Engineer: The target is a bacterial stress-response A/B barrel domain-containing protein.

Target sequence: MIHHIVLFRLKPGITWDSPEVRAAEELQERMGEEIPDLRAWTCGRNITDRAAAHDYAVLGLLDDEAALARYLAHPFHRRTAEAWTALSDRVLADIPARPAPPTTRFPHHPEGDSRVRTR

Starting minibinder sequence: HLTQDEIYQIKYEKAEKKIQKEFKKIYKEKASGSLEEAFNIMYKLGLPEFKKFLKEEGLDAMMGDDDIQLILKVMIKEFLKKVRSQ

Structure prediction before any mutation:
């Protein structure tokens, strides 16, 4: 399995008060429900005041590279990525995921965890 | 009537079908040697063709180069798995 990790930093002069930033944020919040290949999806704003911190993060769980490629090509991902490319700079890593323990951390209701964290 | 997402999907599928046909041609004509050698040749020759097919559909400005490269690498790996498993 793959952890797909992306950190975003808003471009100079762009703030969370902008309607276009809020609209782009709503796309990220819906990613897990719109893209079937995402086993789990977490997203949210940075909450710490640190020089190294970025402004926003997403974490997706995918089965393999084939699932990652389908996610990247998905029209909803395409729209979301386009919106965030206009507003931010990003860094990313795709790393191997270890098998998670049997828990409720990967619910069948992908909206709950990501929405709670980002609102 | 079609949404922008549906229009995108139709256009992407056209480009995808074209590159899959190109994989068959490259593999038949030029993919000799190891699996690694076949992958490298298909990537080298396939990348400019995939970008061309995406551009023909108006998608080249909408997709990042890193995404295009990863998608193509995965598509080639899947193609080679299929031709080896049959």
């Amino acid at each position: 399995m793959i952890h797909h990790i992306v950190l975003f930093r808003l471009k100079p002069g762009i703030t969370w008060d902008s309607p276009e930033v809020r609209a782009a944020e709503e796309l990220q919040e819906r990613m897990g429900e719109e893209i079937p290949d995402l086993r789990a999806w977490t997203c949210g704003r940075n909450i710490t005041d640190r020089a190294a911190a970025h402004d926003y993060a997403v974490l997706g769980l995918l089965d393999d590279e084939a699932a990652l490629a389908r996610y990247l090509a998905h029209p909803f991902h395409r729209r979301t990525a386009e919106a965030w490319t206009a507003l931010s700079d990003r860094v990313l890593a795709d790393i191997p995921a270890r098998p998670a323990p049997p828990t409720t951390r990967f619910p069948h209701h992908p909206e709950g965890d990501s929405r709670v964290r980002t609102r | 009537h079609l949404t922008q997402d549906e229009i995108y999907q139709i256009k992407y599928e056209k480009a995808e079908k074209k590159i899959q046909k190109e994989f068959k041609k490259i593999y038949k004509e030029k993919a000799s040697g190891s699996l690694e050698e076949a992958f490298n040749i298909m990537y080298k020759l396939g990348l400019p063709e995939f970008k061309k097919f995406l551009k023909e559909e108006g998608l080249d400005a909408m997709m990042g180069d890193d995404d295009i490269q990863l998608i193509l690498k995965v598509m080639i790996k899947e193609f080679l798995k299929k031709v080896r498993s049959q």

Analyst: The structures and binding effects are all predictions, not measurements, and may be mistaken.

Engineer: The first round changes I to M at position 71 and V to M at position 74, in the binder's third helix. What happens?

Analyst: Predicted affinity is far lower. Binder I71 sits against target A69, L72 and A73, and V74 against target E65, A66 and A69. The longer methionines may crowd this patch, but the variant has no reliable pose to confirm that.

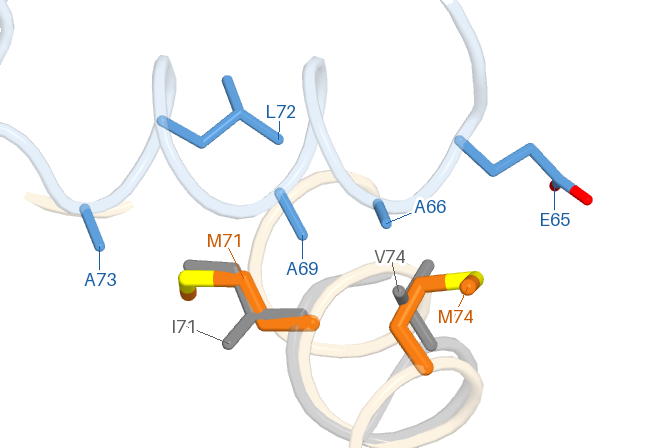
I to M at position 71 and V to M at position 74, with old side chains gray, new ones orange, and target residues including A69 and L72 blue. Dashes in these pictures mark polar contacts in a single prediction; some don't hold up in repeat predictions, and the text doesn't count them.

Engineer: What about Y to I at position 8, in helix 1, and D to L at position 67, in helix 3?

Analyst: The calculation strongly disfavors them. Binder Y8 hydrogen-bonds to the target's A73 backbone and lies against its P75 and R78, while D67 meets target L72. The mutant cannot be placed confidently, so its contacts are unknown.

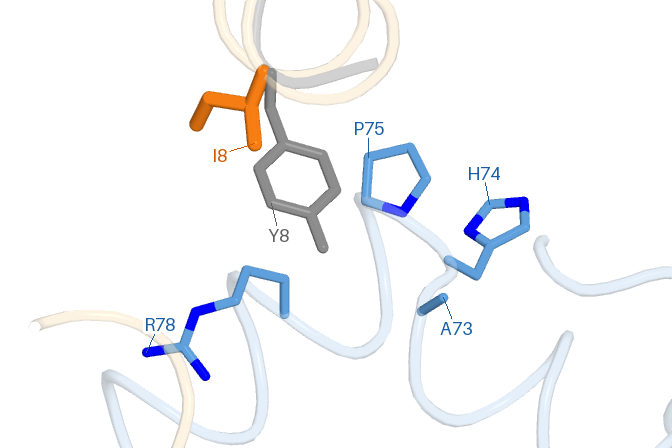
Y to I at position 8, overlaid on the earlier pose beside target A73, P75 and R78.

Engineer: And M to F at position 63 with G to P at position 64, in the binder's loop?

Analyst: Predicted affinity is higher, making this the running best. F63 rests on target R78, whereas methionine had no lasting contact, and P64 grazes target R78 and R90. Binder D67 gains a salt bridge to R78, though I71 leaves target A73. The ring may steady the arginine while proline stiffens the loop, but their contributions cannot be separated.

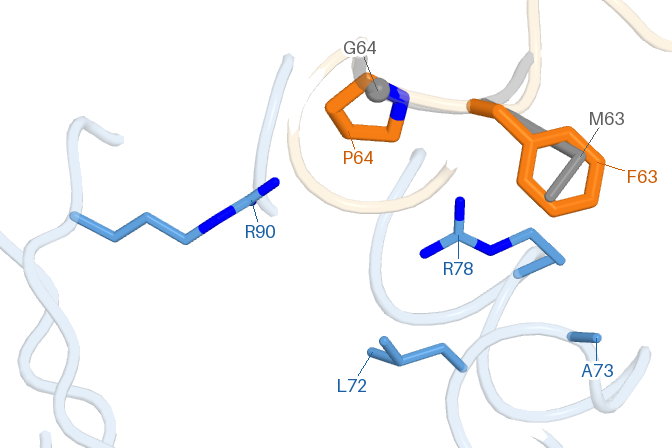
M to F at position 63 and G to P at position 64, near target R78 and R90.

Engineer: From that design, how do D to W at position 67 and V to K at position 74 fare?

Analyst: They are far inferior by the score, with no dependable pose. Tryptophan cannot keep the salt bridge to target R78, and lysine puts a long, charged chain where valine fitted against target A66 and A69. Either could be responsible.

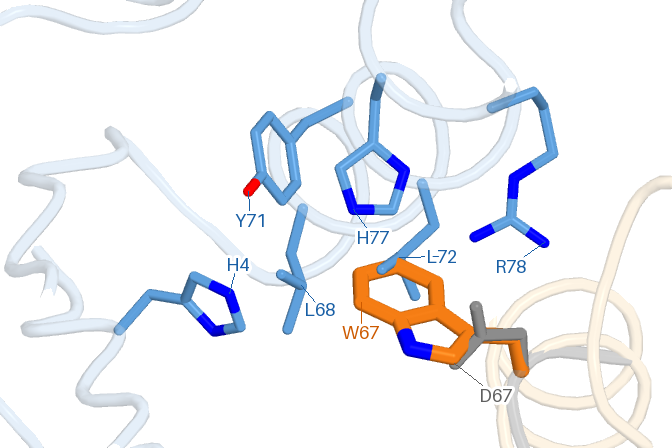
D to W at position 67, overlaid on the earlier pose near target L72, H77 and R78.

Engineer: Next is D to E at position 5, in helix 1, with E to G at position 78, in helix 3.

Analyst: That is predicted to be deleterious. Binder E5 still touches target P75 but loses aspartate's salt bridge to R79, suggesting that length matters as well as charge. Glycine gives up a faint contact with target A66 and may also loosen the helix.

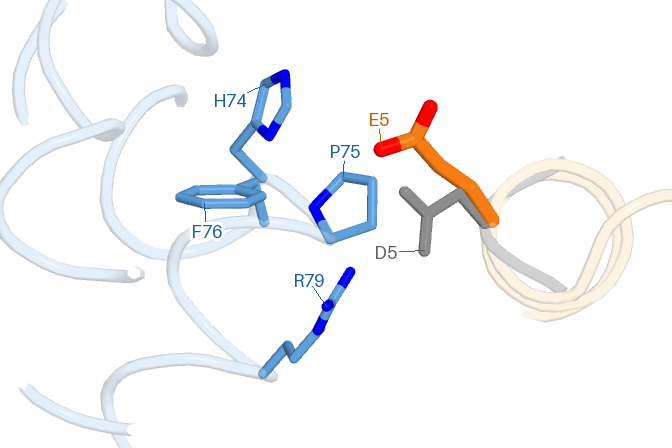
D to E at position 5, beside target P75 and R79.

Engineer: What of F to Y at position 63 and, in helix 3, K to H at position 77?

Analyst: Predicted affinity is much lower. Binder Y63 gains a hydrogen bond to the target's A73 backbone, but Y8 loses its own, along with its packing against target A73 and P75. The tyrosines may be competing. Histidine, shorter and mostly uncharged, also drops lysine's salt bridge to target E65.

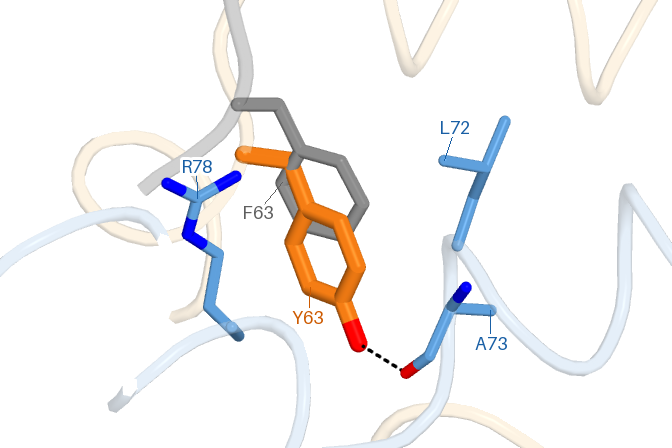
F to Y at position 63, beside target A73 and R78.

Engineer: How about D to G at position 5 and Y to R at position 8?

Analyst: The pair is heavily disfavored by the calculation. Glycine forfeits the bridge to target R79. Binder R8 makes a backbone hydrogen bond with target R78, but the ring's contacts are gone. New contacts elsewhere, including a bridge from binder D67 to target R90, apparently cannot compensate.

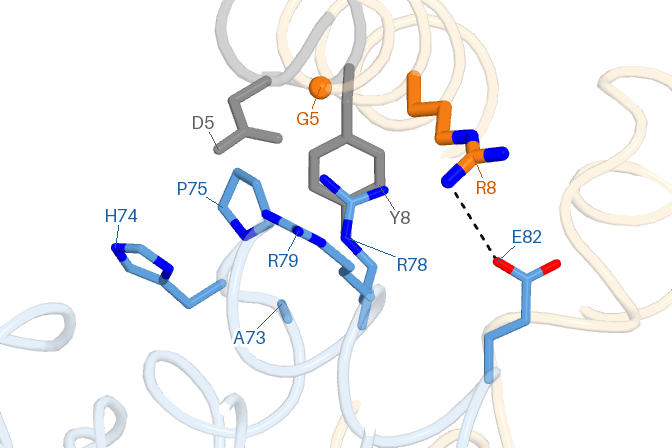
Y to R at position 8 and D to G at position 5, near target P75, R78 and R79.

Engineer: And P to A at position 64 with D to N at position 67?

Analyst: That is inferior by the score. Asparagine keeps the contact with target L72 but loses the bridge to R78. Being close to aspartate in size, it points to a role for charge, although alanine also removes proline's light contacts and rigidity.

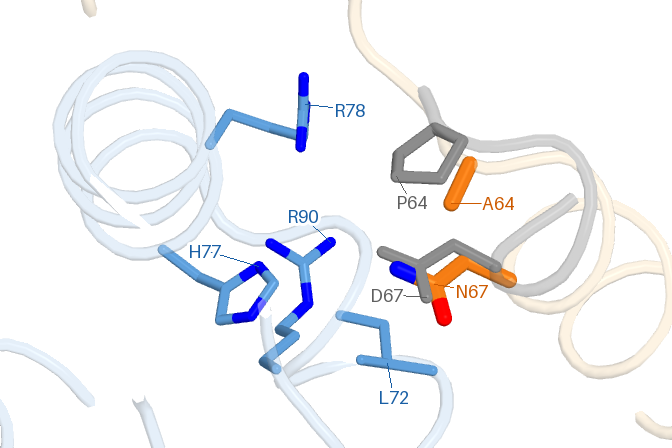
D to N at position 67 and P to A at position 64, near target L72, R78 and R90.

Engineer: This round combines Y to W at position 8, I to W at position 71 and K to Y at position 77.

Analyst: Predicted affinity falls far below the running best. No trustworthy pose emerges. The tryptophans may be too bulky against target P75 and L72, and tyrosine lacks the charge to pair with target E65.

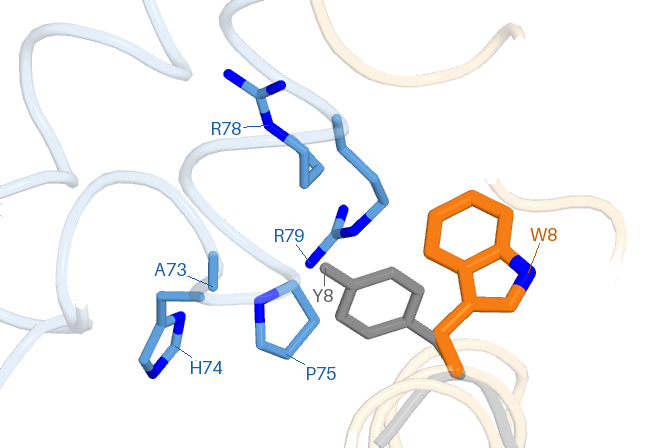
Y to W at position 8, overlaid on the earlier pose beside target A73, P75 and R78.

Engineer: What comes of L to Y at position 70 and I to M at position 71, both in helix 3?

Analyst: They are predicted to be neutral, so neither is kept. Y70 retains leucine's contacts with target L68 and L72 and adds a hydrogen bond to E65. Binder M71 trades target A69 for A73. Meanwhile binder D67 leaves target L72 and V74 leaves target A66, so gains and losses may cancel.

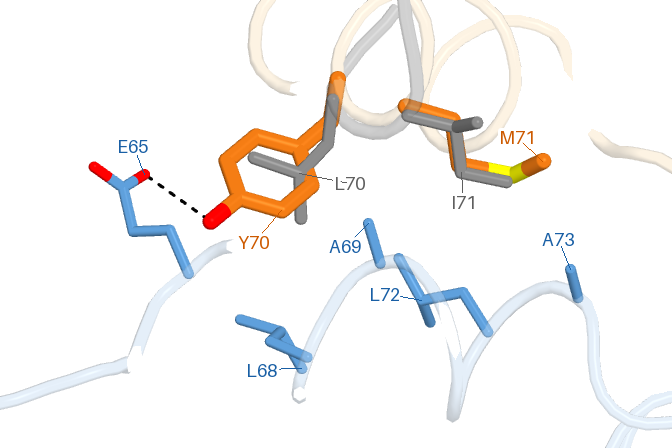
L to Y at position 70 and I to M at position 71, beside target E65, L68, L72 and A73.

Engineer: And D to M at both positions 5 and 67?

Analyst: Those mutations are predicted to be strongly deleterious. M5 lies against target P75 and F76, and M67 against target L72 and R78, but both salt bridges vanish. Nonpolar contact seems a poor substitute for pairing with the target's arginines.

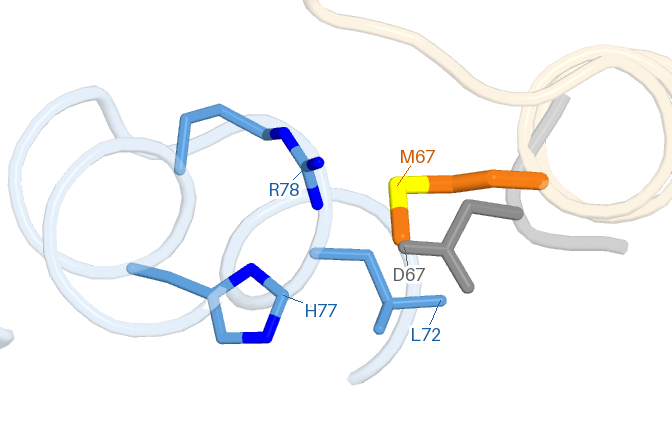
D to M at position 67, near target L72 and R78.

Engineer: Take Y to H at position 8, L to Y at position 70 and E to R at position 78.

Analyst: The result is far inferior by the score. Binder H8 holds none of tyrosine's contacts, and the binder's new R78 touches target A66 but approaches the like-charged target R70. Binder Y70 again hydrogen-bonds to target E65. Since it appeared in a neutral pair, the other mutations are likelier causes.

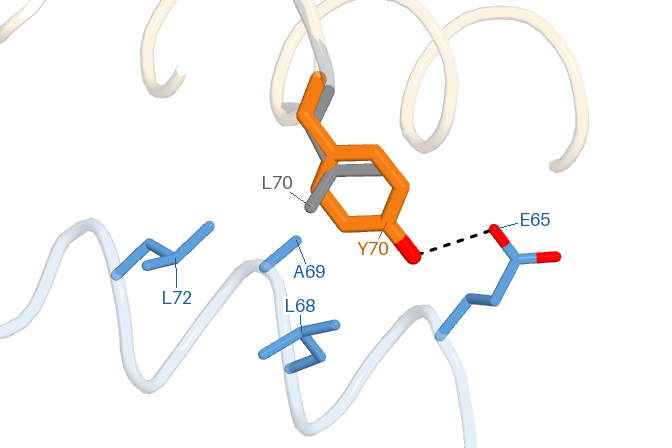
L to Y at position 70, beside target E65, L68 and L72.

Engineer: What about Y to F at position 12, in helix 1, and V to L at position 74?

Analyst: Predicted affinity is sharply lower. F12 keeps target A73 and adds R70, while binder L74 exchanges target A66 for L68. Binder I71 shifts from target A69 to A73, and D67 leaves target L72. The larger leucine may displace the helix, but these contacts do not clearly explain so large a drop.

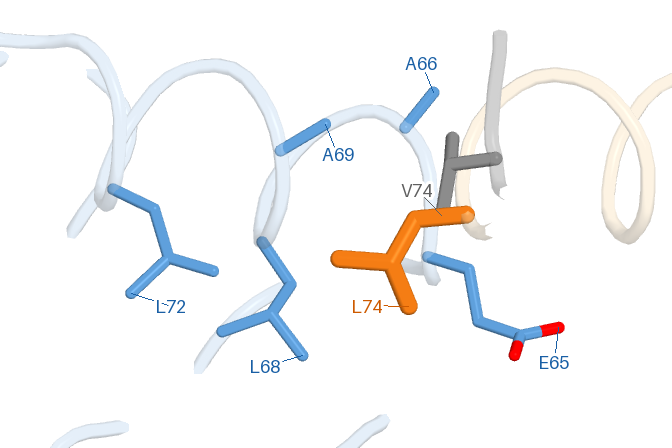
V to L at position 74, near target E65, A66, L68 and A69.

Engineer: Next are Y to F at position 8, M to R at loop position 62, and F to Y at position 79 in helix 3.

Analyst: The calculation favors this set, which becomes the running best. Binder R62 keeps methionine's backbone hydrogen bond with target R78 and swaps packing there for a salt bridge to target E82. F8 loses the hydrogen bond to target A73 but still covers P75 and R78, while binder F63 and I71 now reach A73. Binder Y79, like its predecessor, makes no stable contact. The new bridge is a plausible cause, though no mutation is isolated.

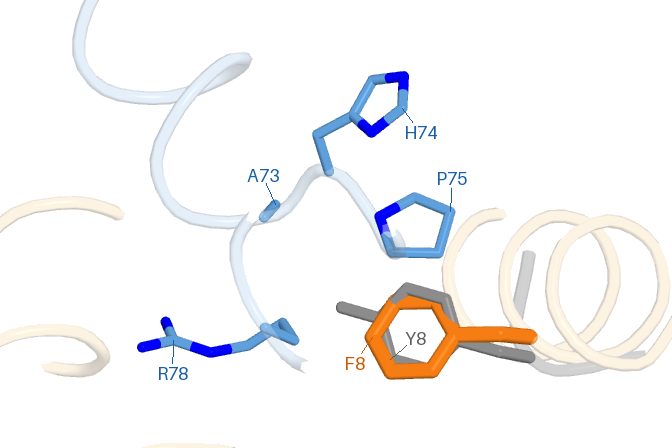
Y to F at position 8, beside target A73, P75 and R78.

Engineer: On that background, what of D to G at position 5, R to L at position 62 and K to H at position 77?

Analyst: They are strongly disfavored by the calculation. The bridges to target R79, E82 and E65 all disappear. Binder L62 preserves the backbone hydrogen bond with target R78, which suggests the loss lies with the charged side chains.

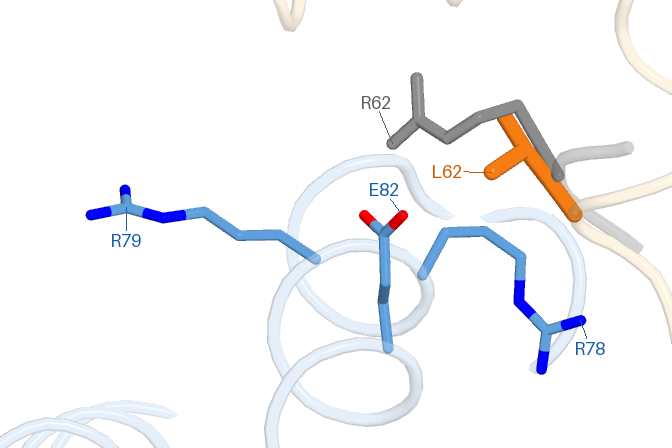
R to L at position 62, near target R78 and E82.

Engineer: And D to I at position 5 with F to V at position 8?

Analyst: Predicted affinity is far lower. Both new residues touch target P75, but isoleucine cannot bridge to its R79, and valine no longer reaches its R78. Covering the proline alone appears insufficient.

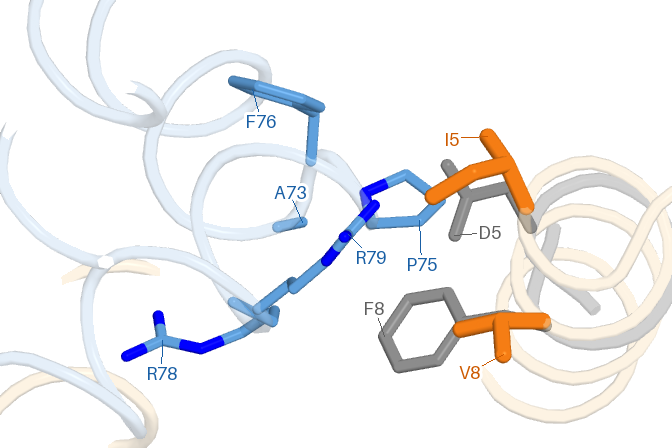
D to I at position 5 and F to V at position 8, beside target P75, R78 and R79.

Engineer: How do D to A at position 5, P to Q at position 64 and D to Y at position 67 fare?

Analyst: They are predicted to be highly deleterious, and the binder's placement is uncertain. Removing both acids that paired with target R78 and R79 is a likely reason, and losing proline may also relax the loop.

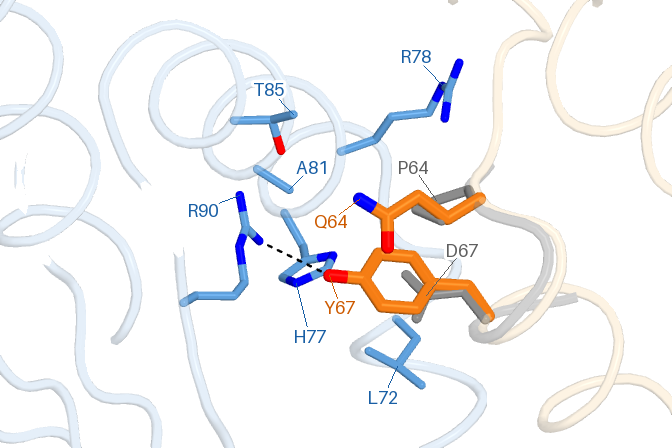
D to Y at position 67 and P to Q at position 64, near target L72, R78 and R90.

Engineer: What about Y to L at position 12 and K to L at position 77?

Analyst: By the score, that is much inferior. L12 only brushes target A73, where tyrosine sat firmly, and L77 cannot bridge to target E65. Added packing elsewhere, such as binder L70 against target A69, does not appear to make up the difference.

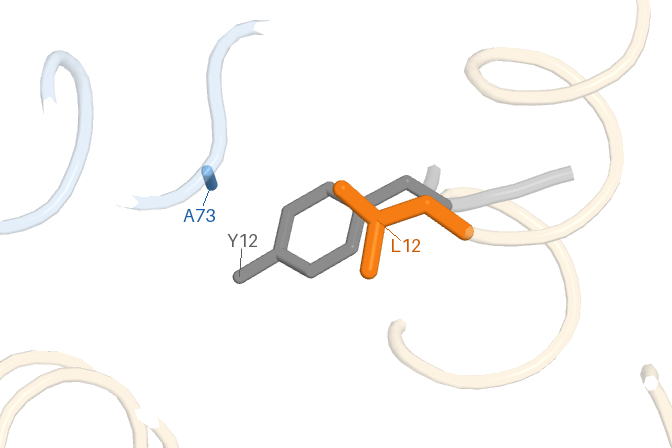
Y to L at position 12, beside target A73.

Engineer: And F to Y at position 8 with F to V at position 63?

Analyst: Predicted affinity is lower. Y8 regains its hydrogen bond to the target's A73 backbone, but V63 loses that alanine and scarcely reaches target R78. Since tyrosine served at position 8 in earlier running bests, the missing loop ring is the likelier cause.

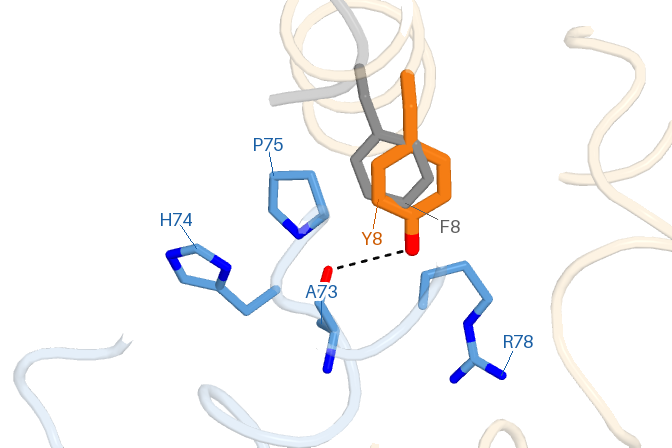
F to Y at position 8, beside target A73, P75 and R78.

Engineer: Which design is best overall?

Analyst: The one carrying Y to F at position 8, M to R at position 62, M to F at position 63, G to P at position 64 and F to Y at position 79. Its predicted affinity is far higher than the starting design's, and its interface is modelled with confidence.

Final sequence: HLTQDEIFQIKYEKAEKKIQKEFKKIYKEKASGSLEEAFNIMYKLGLPEFKKFLKEEGLDARFPDDDIQLILKVMIKEYLKKVRSQ

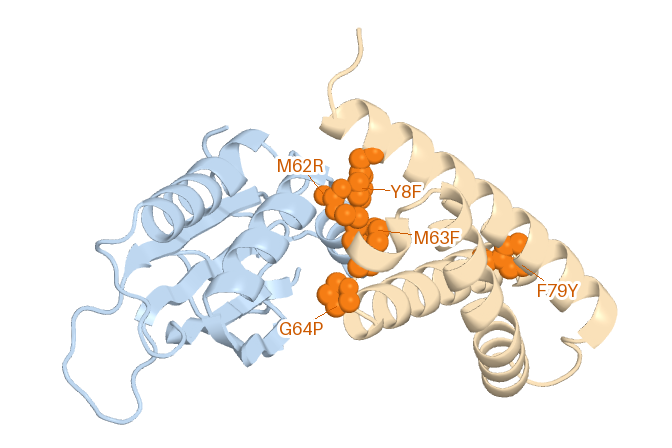
The whole final complex, with the target pale blue, the binder pale orange and side chains that differ from the start as orange spheres.

Engineer: What does this target want from a binder?

Analyst: The predictions favor matching charges around a closely fitted nonpolar patch. Binder D5 pairs with target R79, D67 with target R78, R62 with target E82, and K77 with target E65. Aromatic rings at binder positions 8, 12 and 63 cover target A73, P75 and R78. The medium and small nonpolar side chains of binder L70, I71 and V74 fit against target L68, A69 and L72.

Because the mutations come in groups, single-position preferences remain inferences. The calculation disfavors sets that remove those charges, lengthen D5, replace the rings with aliphatic side chains, enlarge V74 or put a positive charge near target R70. Tyrosine at position 70 with methionine at 71 is tolerated, but no variant that gives up one of the salt bridges for extra packing or a hydrogen bond is favored.